A cysteine ends the chain of this target, an FeS cluster biogenesis domain-containing protein from Lentilactobacillus. Together with the helix just before it and some nearby loops, it formed the site for a 94-residue helical minibinder.

Target sequence: MKLFVKDAAAKVLSERAAGYPILNLILDDGSNKYSNLGGSCAIGDSFQIVAASETDDDFSNMLESNTDFIFFSSKEELTFWGNGLTLDFKGSQFILKDDSGMLDSAVRFSIADEQQPLSKQEMIKMSQMIC

Starting binder sequence: SPELNKLKEKIKEKALEVFDKTDDEKIMRKILRFISEARRLLLNDNPSDEEFENLLKDIKKEIEYFAIEIKFPPMVEFLIGVYEFVLVVKIKKQ

Predicted structure:
Amino acid sequence: MKLFVKDAAAKVLSERAAGYPILNLILDDGSNKYSNLGGSCAIGDSFQIVAASETDDDFSNMLESNTDFIFFSSKEELTFWGNGLTLDFKGSQFILKDDSGMLDSAVRFSIADEQQPLSKQEMIKMSQMIC
Amino acid sequence: SPELNKLKEKIKEKALEVFDKTDDEKIMRKILRFISEARRLLLNDNPSDEEFENLLKDIKKEIEYFAIEIKFPPMVEFLIGVYEFVLVVKIKKQ
Repeated sequence: MKLFVKDAAAKVLSERAAGYPILNLILDDGSNKYSNLGGSCAIGDSFQIVAASETDDDFSNMLESNTDFIFFSSKEELTFWGNGLTLDFKGSQFILKDDSGMLDSAVRFSIADEQQPLSKQEMIKMSQMIC
Repeated sequence: SPELNKLKEKIKEKALEVFDKTDDEKIMRKILRFISEARRLLLNDNPSDEEFENLLKDIKKEIEYFAIEIKFPPMVEFLIGVYEFVLVVKIKKQ
């Protein structure tokens, strides 16, 4: 699967992910170890970019991109993406879209080593957010 | 929809019952995954038949795993609740 990274996003990634060759483009919905979304009934699709120094077996689906970064995802994300997957940066936010339209207007960025895992109490709270 | 609201409350209750019986991060993450995927189908104005079938197939596989291999009834009950919810969402959107 191909990912097109627009110049504005590529510049921000080069600055924020300096020293981290791997970018995991994954859901931010509670379904993986980096998901920290507190939950909102208005959120349809939520994604994040997690910069890492090494690959992760959980994210083994390589995305071909026009950058020097190595992008990975998992099988979970493929159900939400169509052709023309594009990453942009506008209004101080990463934006993910495909040919069908907007996927996420505020993609979160983090570095894997700087993340704290969710507590059990946080997971319980997220499980109660079914609208 | 009173039917959907009843199933939402059932899913929430069954999730709490699983959390009361485990600290296994993988199990807890699966609860969040299936809630999230079900919520996305509910909020999508026009989900495809393939999206419904893929999620229902995944849930059924996990039901078999937790019923037969793990033998953990609270998780089986949670997954059945999500399965029923997804079926009702599919019917209402067709």

All structures and binding changes described here came from computation, and none was measured.

At the start, the binder's first helix ran along the target's C-terminal stretch, with K8 against target C131 and F19 against the helix spanning target K120 to S127. The binder's second helix reached the same stretch, along with the target's D29 to K33 loop, E76 and F80. Each design was built on and compared with the best so far, called the reference.

Binding was evaluated for E51Q, which was predicted to help. In the binder's third helix, E51 had made no lasting contact, and Q51 only grazed target T79. So light a touch explains little, though shedding a negative charge on a face turned toward the target's acidic E76 may have mattered. This design became the reference.

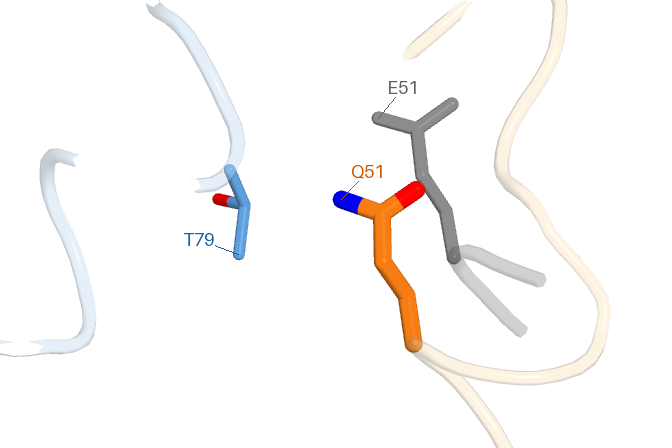
E51Q beside target T79, with the old side chain in gray, the new one in orange and target residues in blue. Here and below, any dashes link polar atoms that lie close in one sampled model; only those that persist from model to model count as bonds in the text.

S36Y came with a computed loss in complex formation. The small serine in the binder's second helix had hydrogen-bonded to the backbone of target D29 and rested against S31. Tyrosine merely leaned on D29, so in this setting the ring apparently found too little to replace the polar contact.

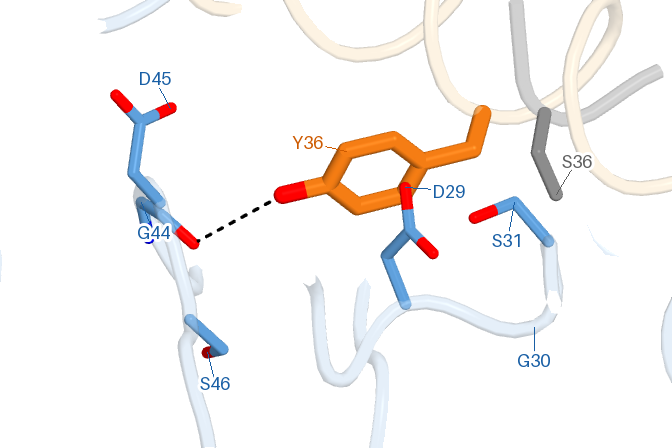
S36Y with target D29, G30, S31 and D45.

There was reason to expect that L32Y would make binding much weaker. Binder L32, also in the second helix, had nestled against target M123, M126 and S127. With tyrosine, the complex could not be modelled reliably. A longer, rigid side chain with a polar tip probably did not fit the space that leucine filled.

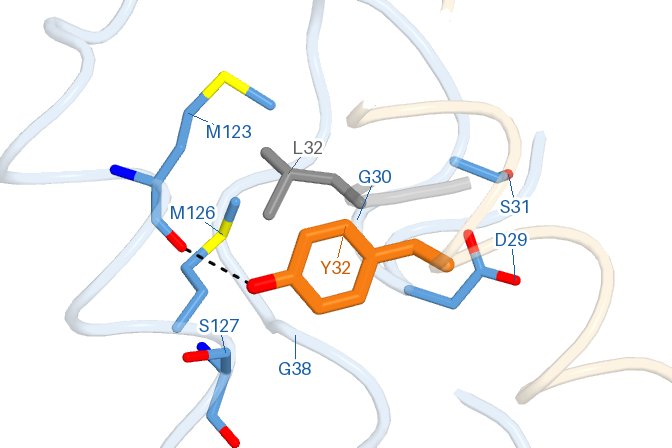
L32Y among target G30, M123, M126 and S127.

The F19K+L43H design's predicted affinity decreased. Binder F19 had covered target K120, M123, I124 and S127. Lysine kept only K120 and I124 and brought its positive charge close to that of K120. In the second helix, L43 had skimmed target C41 to I43, whereas histidine hydrogen-bonded to the backbone of target C131. Lost packing and repulsion at position 19 are plausible causes, but the substitutions were not separated.

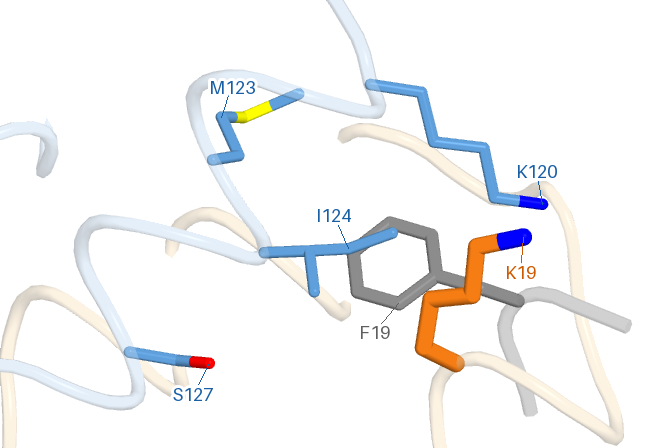
F19K facing target K120, M123, I124 and S127.

Under K12V+L43Y, the modelled interaction was disfavoured. Binder K12, in the first helix, had lain along target Q128 and I130, with a backbone hydrogen bond to Q128. The shorter valine kept only the packing against Q128, and binder L16 lost hold of that residue. Tyrosine at 43 met target C131 and bonded to its backbone, yet the pair as a whole fell short.

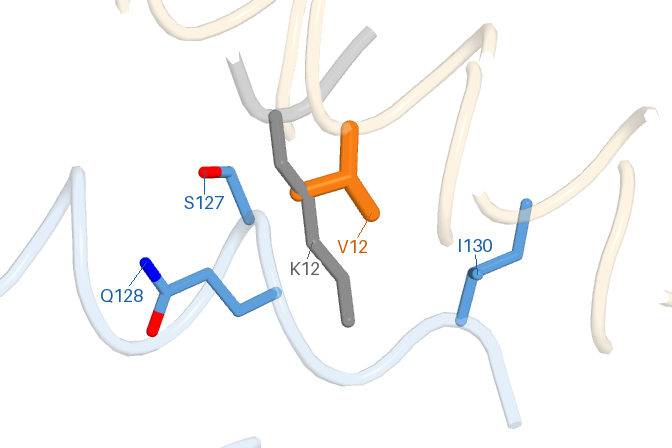
K12V next to target S127, Q128 and I130.

When K12Y+F19W was evaluated, it hurt predicted binding badly. No trustworthy arrangement of the complex emerged, so there were no new contacts to read. Both binder positions had pressed against the target's C-terminal stretch, and added bulk at either could have pushed the first helix away.

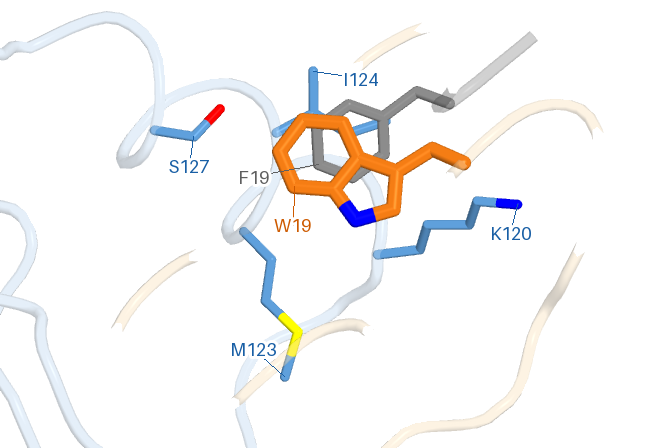
F19W with target K120, M123, I124 and S127.

For F19Y+Q51N, the calculation showed essentially no difference in complex formation. Tyrosine preserved the backbone hydrogen bond to target K120 and the packing against K120, M123 and I124, giving up S127. Asparagine brushed target T79 as glutamine had. Both substitutions conserved the character of the side chain, which may explain the tolerance. The reference stayed as it was.

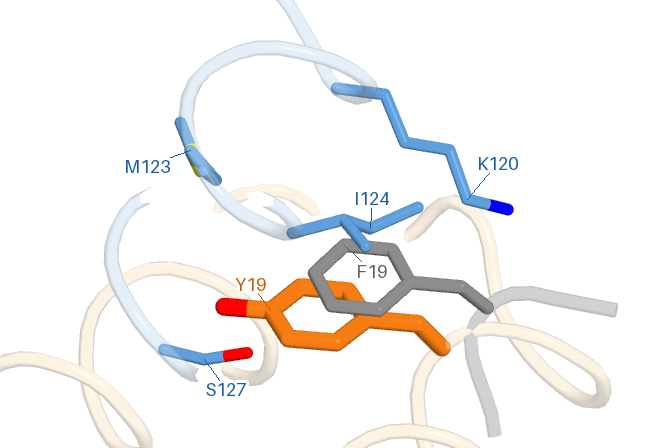
F19Y against target K120, M123, I124 and S127.

R29N was expected to make binding weaker. From the binder's second helix, R29 had hydrogen-bonded to the backbone of target N32 and K33 and lain against K33. Asparagine made only glancing contact with that loop and target M123. It is polar too, but presumably lacked the reach to engage those backbone groups.

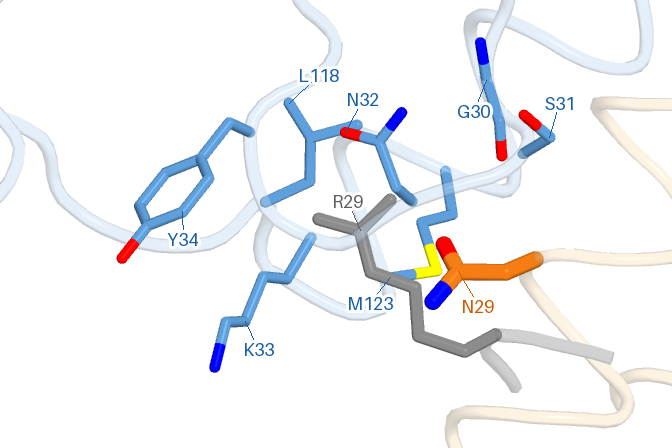
R29N near target S31, N32, K33 and M123.

The computed affinity of the E37R+K57E design increased. Binder E37, in the second helix, had sat close to target E76, one negative charge facing another. Arginine turned that encounter into a salt bridge. Position 57, in the third helix, had no persistent target contact with either side chain. The charge reversal at 37 is the likelier explanation, although it was not tested alone. Both substitutions passed into the new reference.

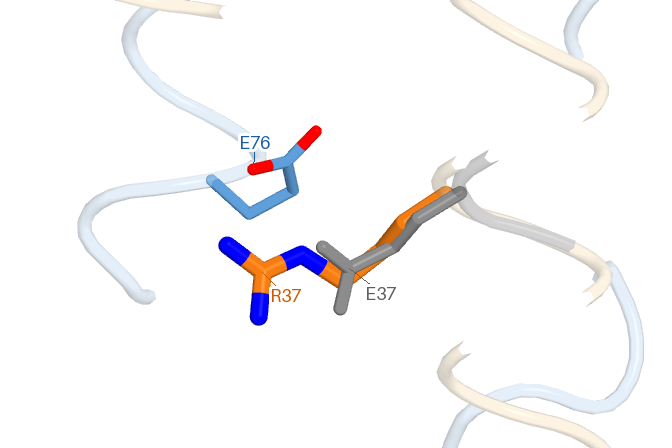
E37R opposite target E76.

Under R37N, the interaction was predicted to be largely unaffected. Asparagine gave up the salt bridge and only brushed target E76 and F80, while binder R33 paired with E76 instead. This suggests that being rid of the glutamate mattered more than having arginine at this exact position, perhaps because a neighbour could stand in. The reference kept R37.

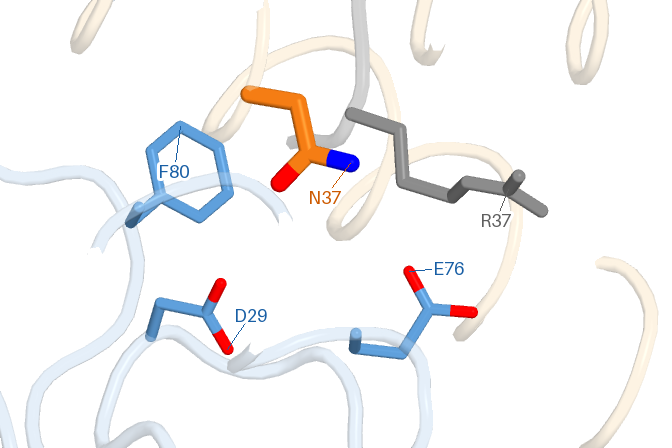
R37N with target D29, E76 and F80.

A15S neither helped nor hurt modelled binding. The alanine in the binder's first helix had lightly touched target S127 and Q128, and serine hydrogen-bonded to both. New hydrogen bonds need not bring a gain, since a hydroxyl gives up bonds to water to form them. Alanine was retained.

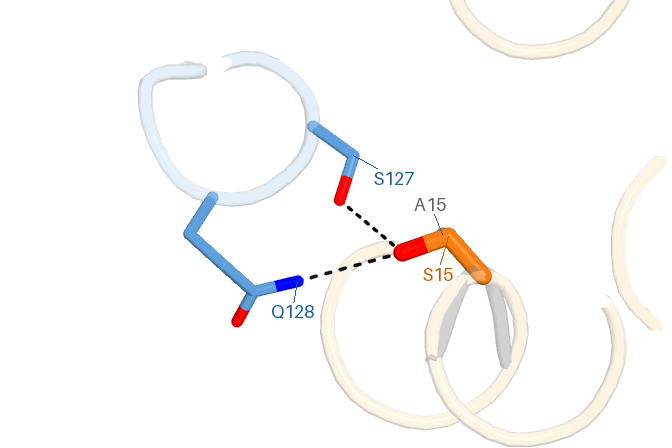
A15S beside target S127 and Q128, with the old binder laid onto the new pose.

K12N+F19V brought a large predicted loss in complex formation. The binder could no longer be placed on the target with confidence. Shortening both side chains probably stripped away much of the first helix's grip, from target K120 to I130, though the share of each substitution is unknown.

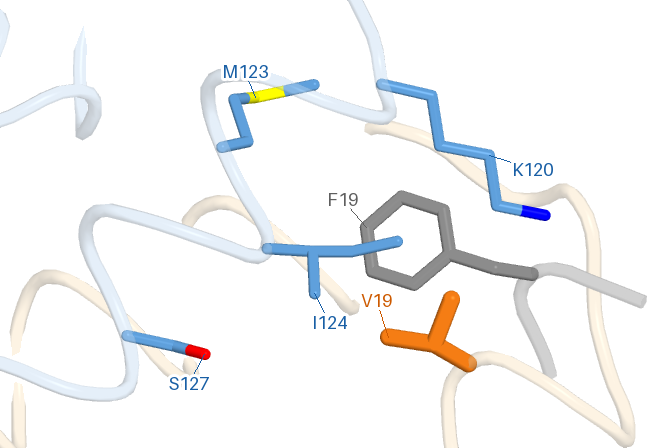
F19V with target K120, M123, I124 and S127.

K12R+Q51F was expected to make binding neither stronger nor weaker. Arginine, long and positive like lysine, kept the contacts with target Q128 and exchanged packing against I130 for a hydrogen bond to its backbone. Phenylalanine settled more fully against target T79 than glutamine had. The pair offered no evident advantage and was not carried forward.

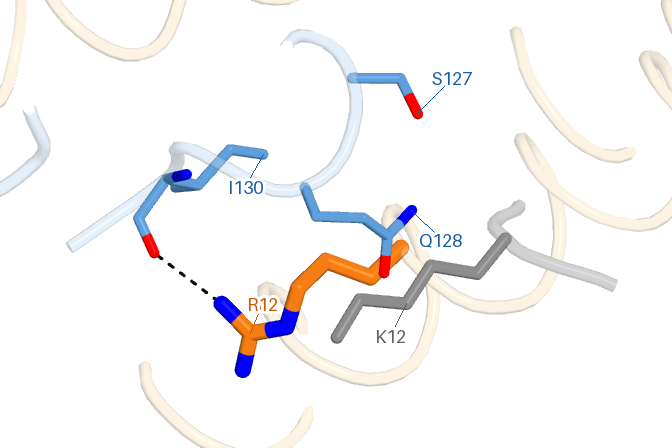
K12R alongside target S127, Q128 and I130.

The E69K design's predicted affinity was maintained. Neither side chain at this position in the binder's third helix made lasting contact with the target, so the charge reversal probably had nothing to act on. The reference kept its glutamate.

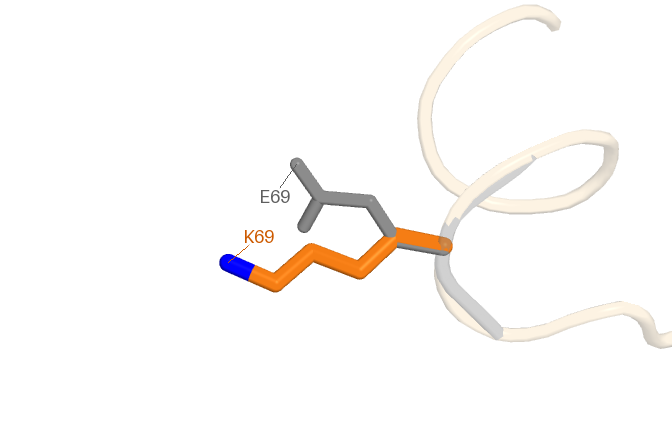
E69K, with the old binder laid onto the new pose and no target residue close enough to be drawn.

Under R33H+R40L, both in the second helix, the computed interaction was disfavoured. Binder R33 had rested on target S31 and hydrogen-bonded to its backbone, while histidine lay against target E76 instead. Binder R40 had formed a salt bridge with target D29 and packed against L27 and F80, of which leucine kept only F80. Arginine offers both a greasy stem and a charged tip, and this partly acidic patch seems to suit that combination, though neither substitution can be blamed alone.

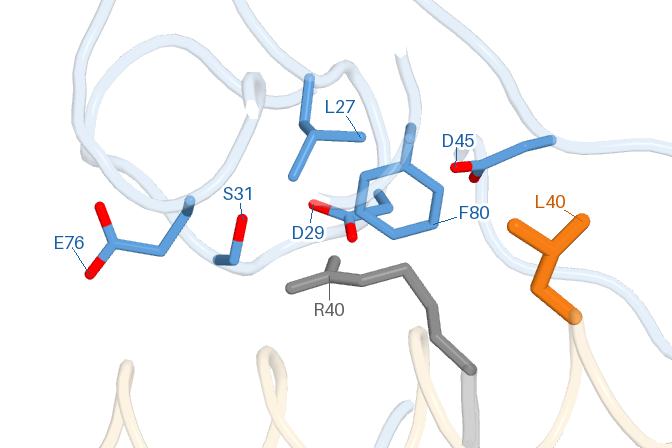
R40L among target L27, D29, E76 and F80.

Evaluation of L16Y predicted no real change in binding. Leucine in the binder's first helix had contacted target Q128, whereas tyrosine lay against target I124, and binder R33 gained a salt bridge to target E76. The ring seems to have traded one partner for another, and leucine stayed.

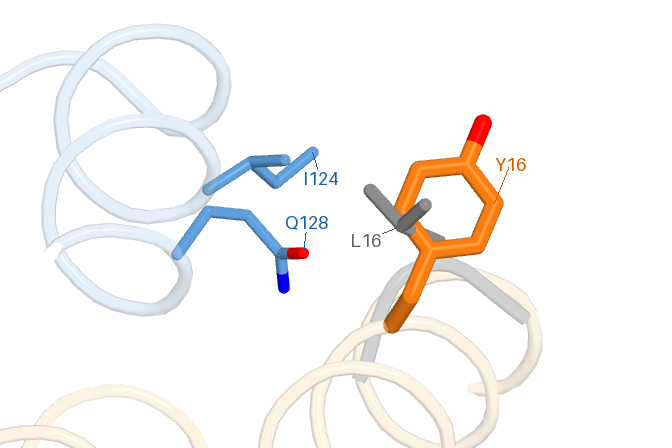
L16Y near target I124 and Q128.

S36Y, made on the reference that now carried E37R+K57E, gave a predicted gain in complex formation. Serine's hydrogen bond to target D29 gave way to a ring that nestled against target G30, S31 and M126 and hydrogen-bonded to the backbone of M126. Binder R39 also reached the backbone of target S40, and binder E50 met target T79, while binder R33 left target S31. The same substitution had fared worse earlier, when the ring only leaned on D29. The intervening substitutions may have shifted the helix enough to open a better seat, a reminder that an outcome depends on its background. This design became the reference.

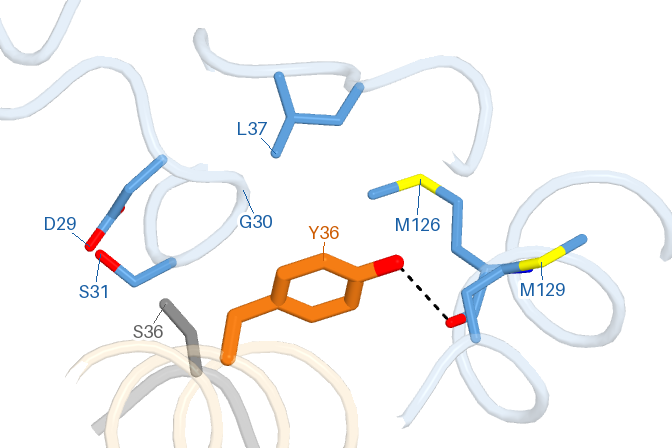
S36Y with target D29, G30, S31 and M126.

There was reason to expect far weaker binding from A15F. Phenylalanine pressed against target S127 and Q128, which alanine had only grazed. However, binder K12 lost its backbone hydrogen bond to Q128 and its contact with target I130, and binder L16 lost Q128. Since serine had been tolerated here, size was the likely problem, with the ring wedging the helices apart.

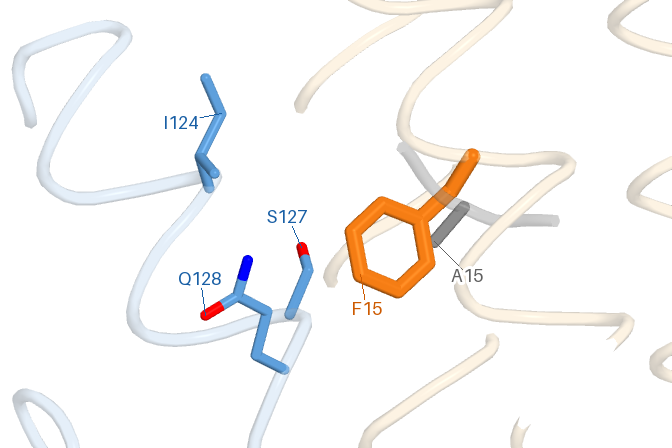
A15F against target I124, S127 and Q128.

The best design overall carried S36Y+E37R+E51Q+K57E. Its interface was modelled with confidence, and its predicted binding was far better than that of the starting binder.

Final binder sequence: SPELNKLKEKIKEKALEVFDKTDDEKIMRKILRFIYRARRLLLNDNPSDEQFENLLEDIKKEIEYFAIEIKFPPMVEFLIGVYEFVLVVKIKKQ

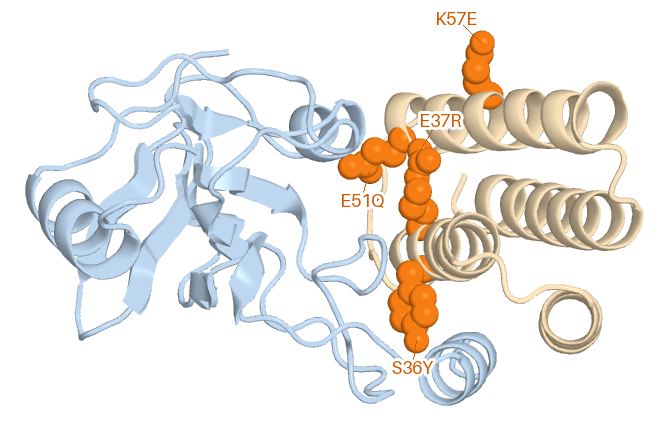
The whole final complex, with the target in pale blue, the binder in pale orange and the side chains that differ from the start as orange spheres.

The predictions favour a binder that grips the target's C-terminal stretch closely. Binder K8, I11 and I35 held that end of the site, though they were never varied. The results point to a long, positive side chain at binder position 12, a small one at 15, phenylalanine or tyrosine at 19 and leucine at 32. The evidence for 12 and 19 came only from paired substitutions, and position 16 accepted either leucine or tyrosine.

Toward the target's D29 to K33 loop, the predictions favour arginine at binder position 29 and probably at 33 and 40. They favour tyrosine at 36 where it can reach target M126, and a positive or neutral side chain at 37, opposite target E76. Near target T79, uncharged residues of different sizes appeared acceptable at binder position 51. What they discourage is glutamate at 51 and probably 37, a positive charge at 19 beside target K120, aromatic rings at 15 or 32, and shortening the side chains that anchor the interface.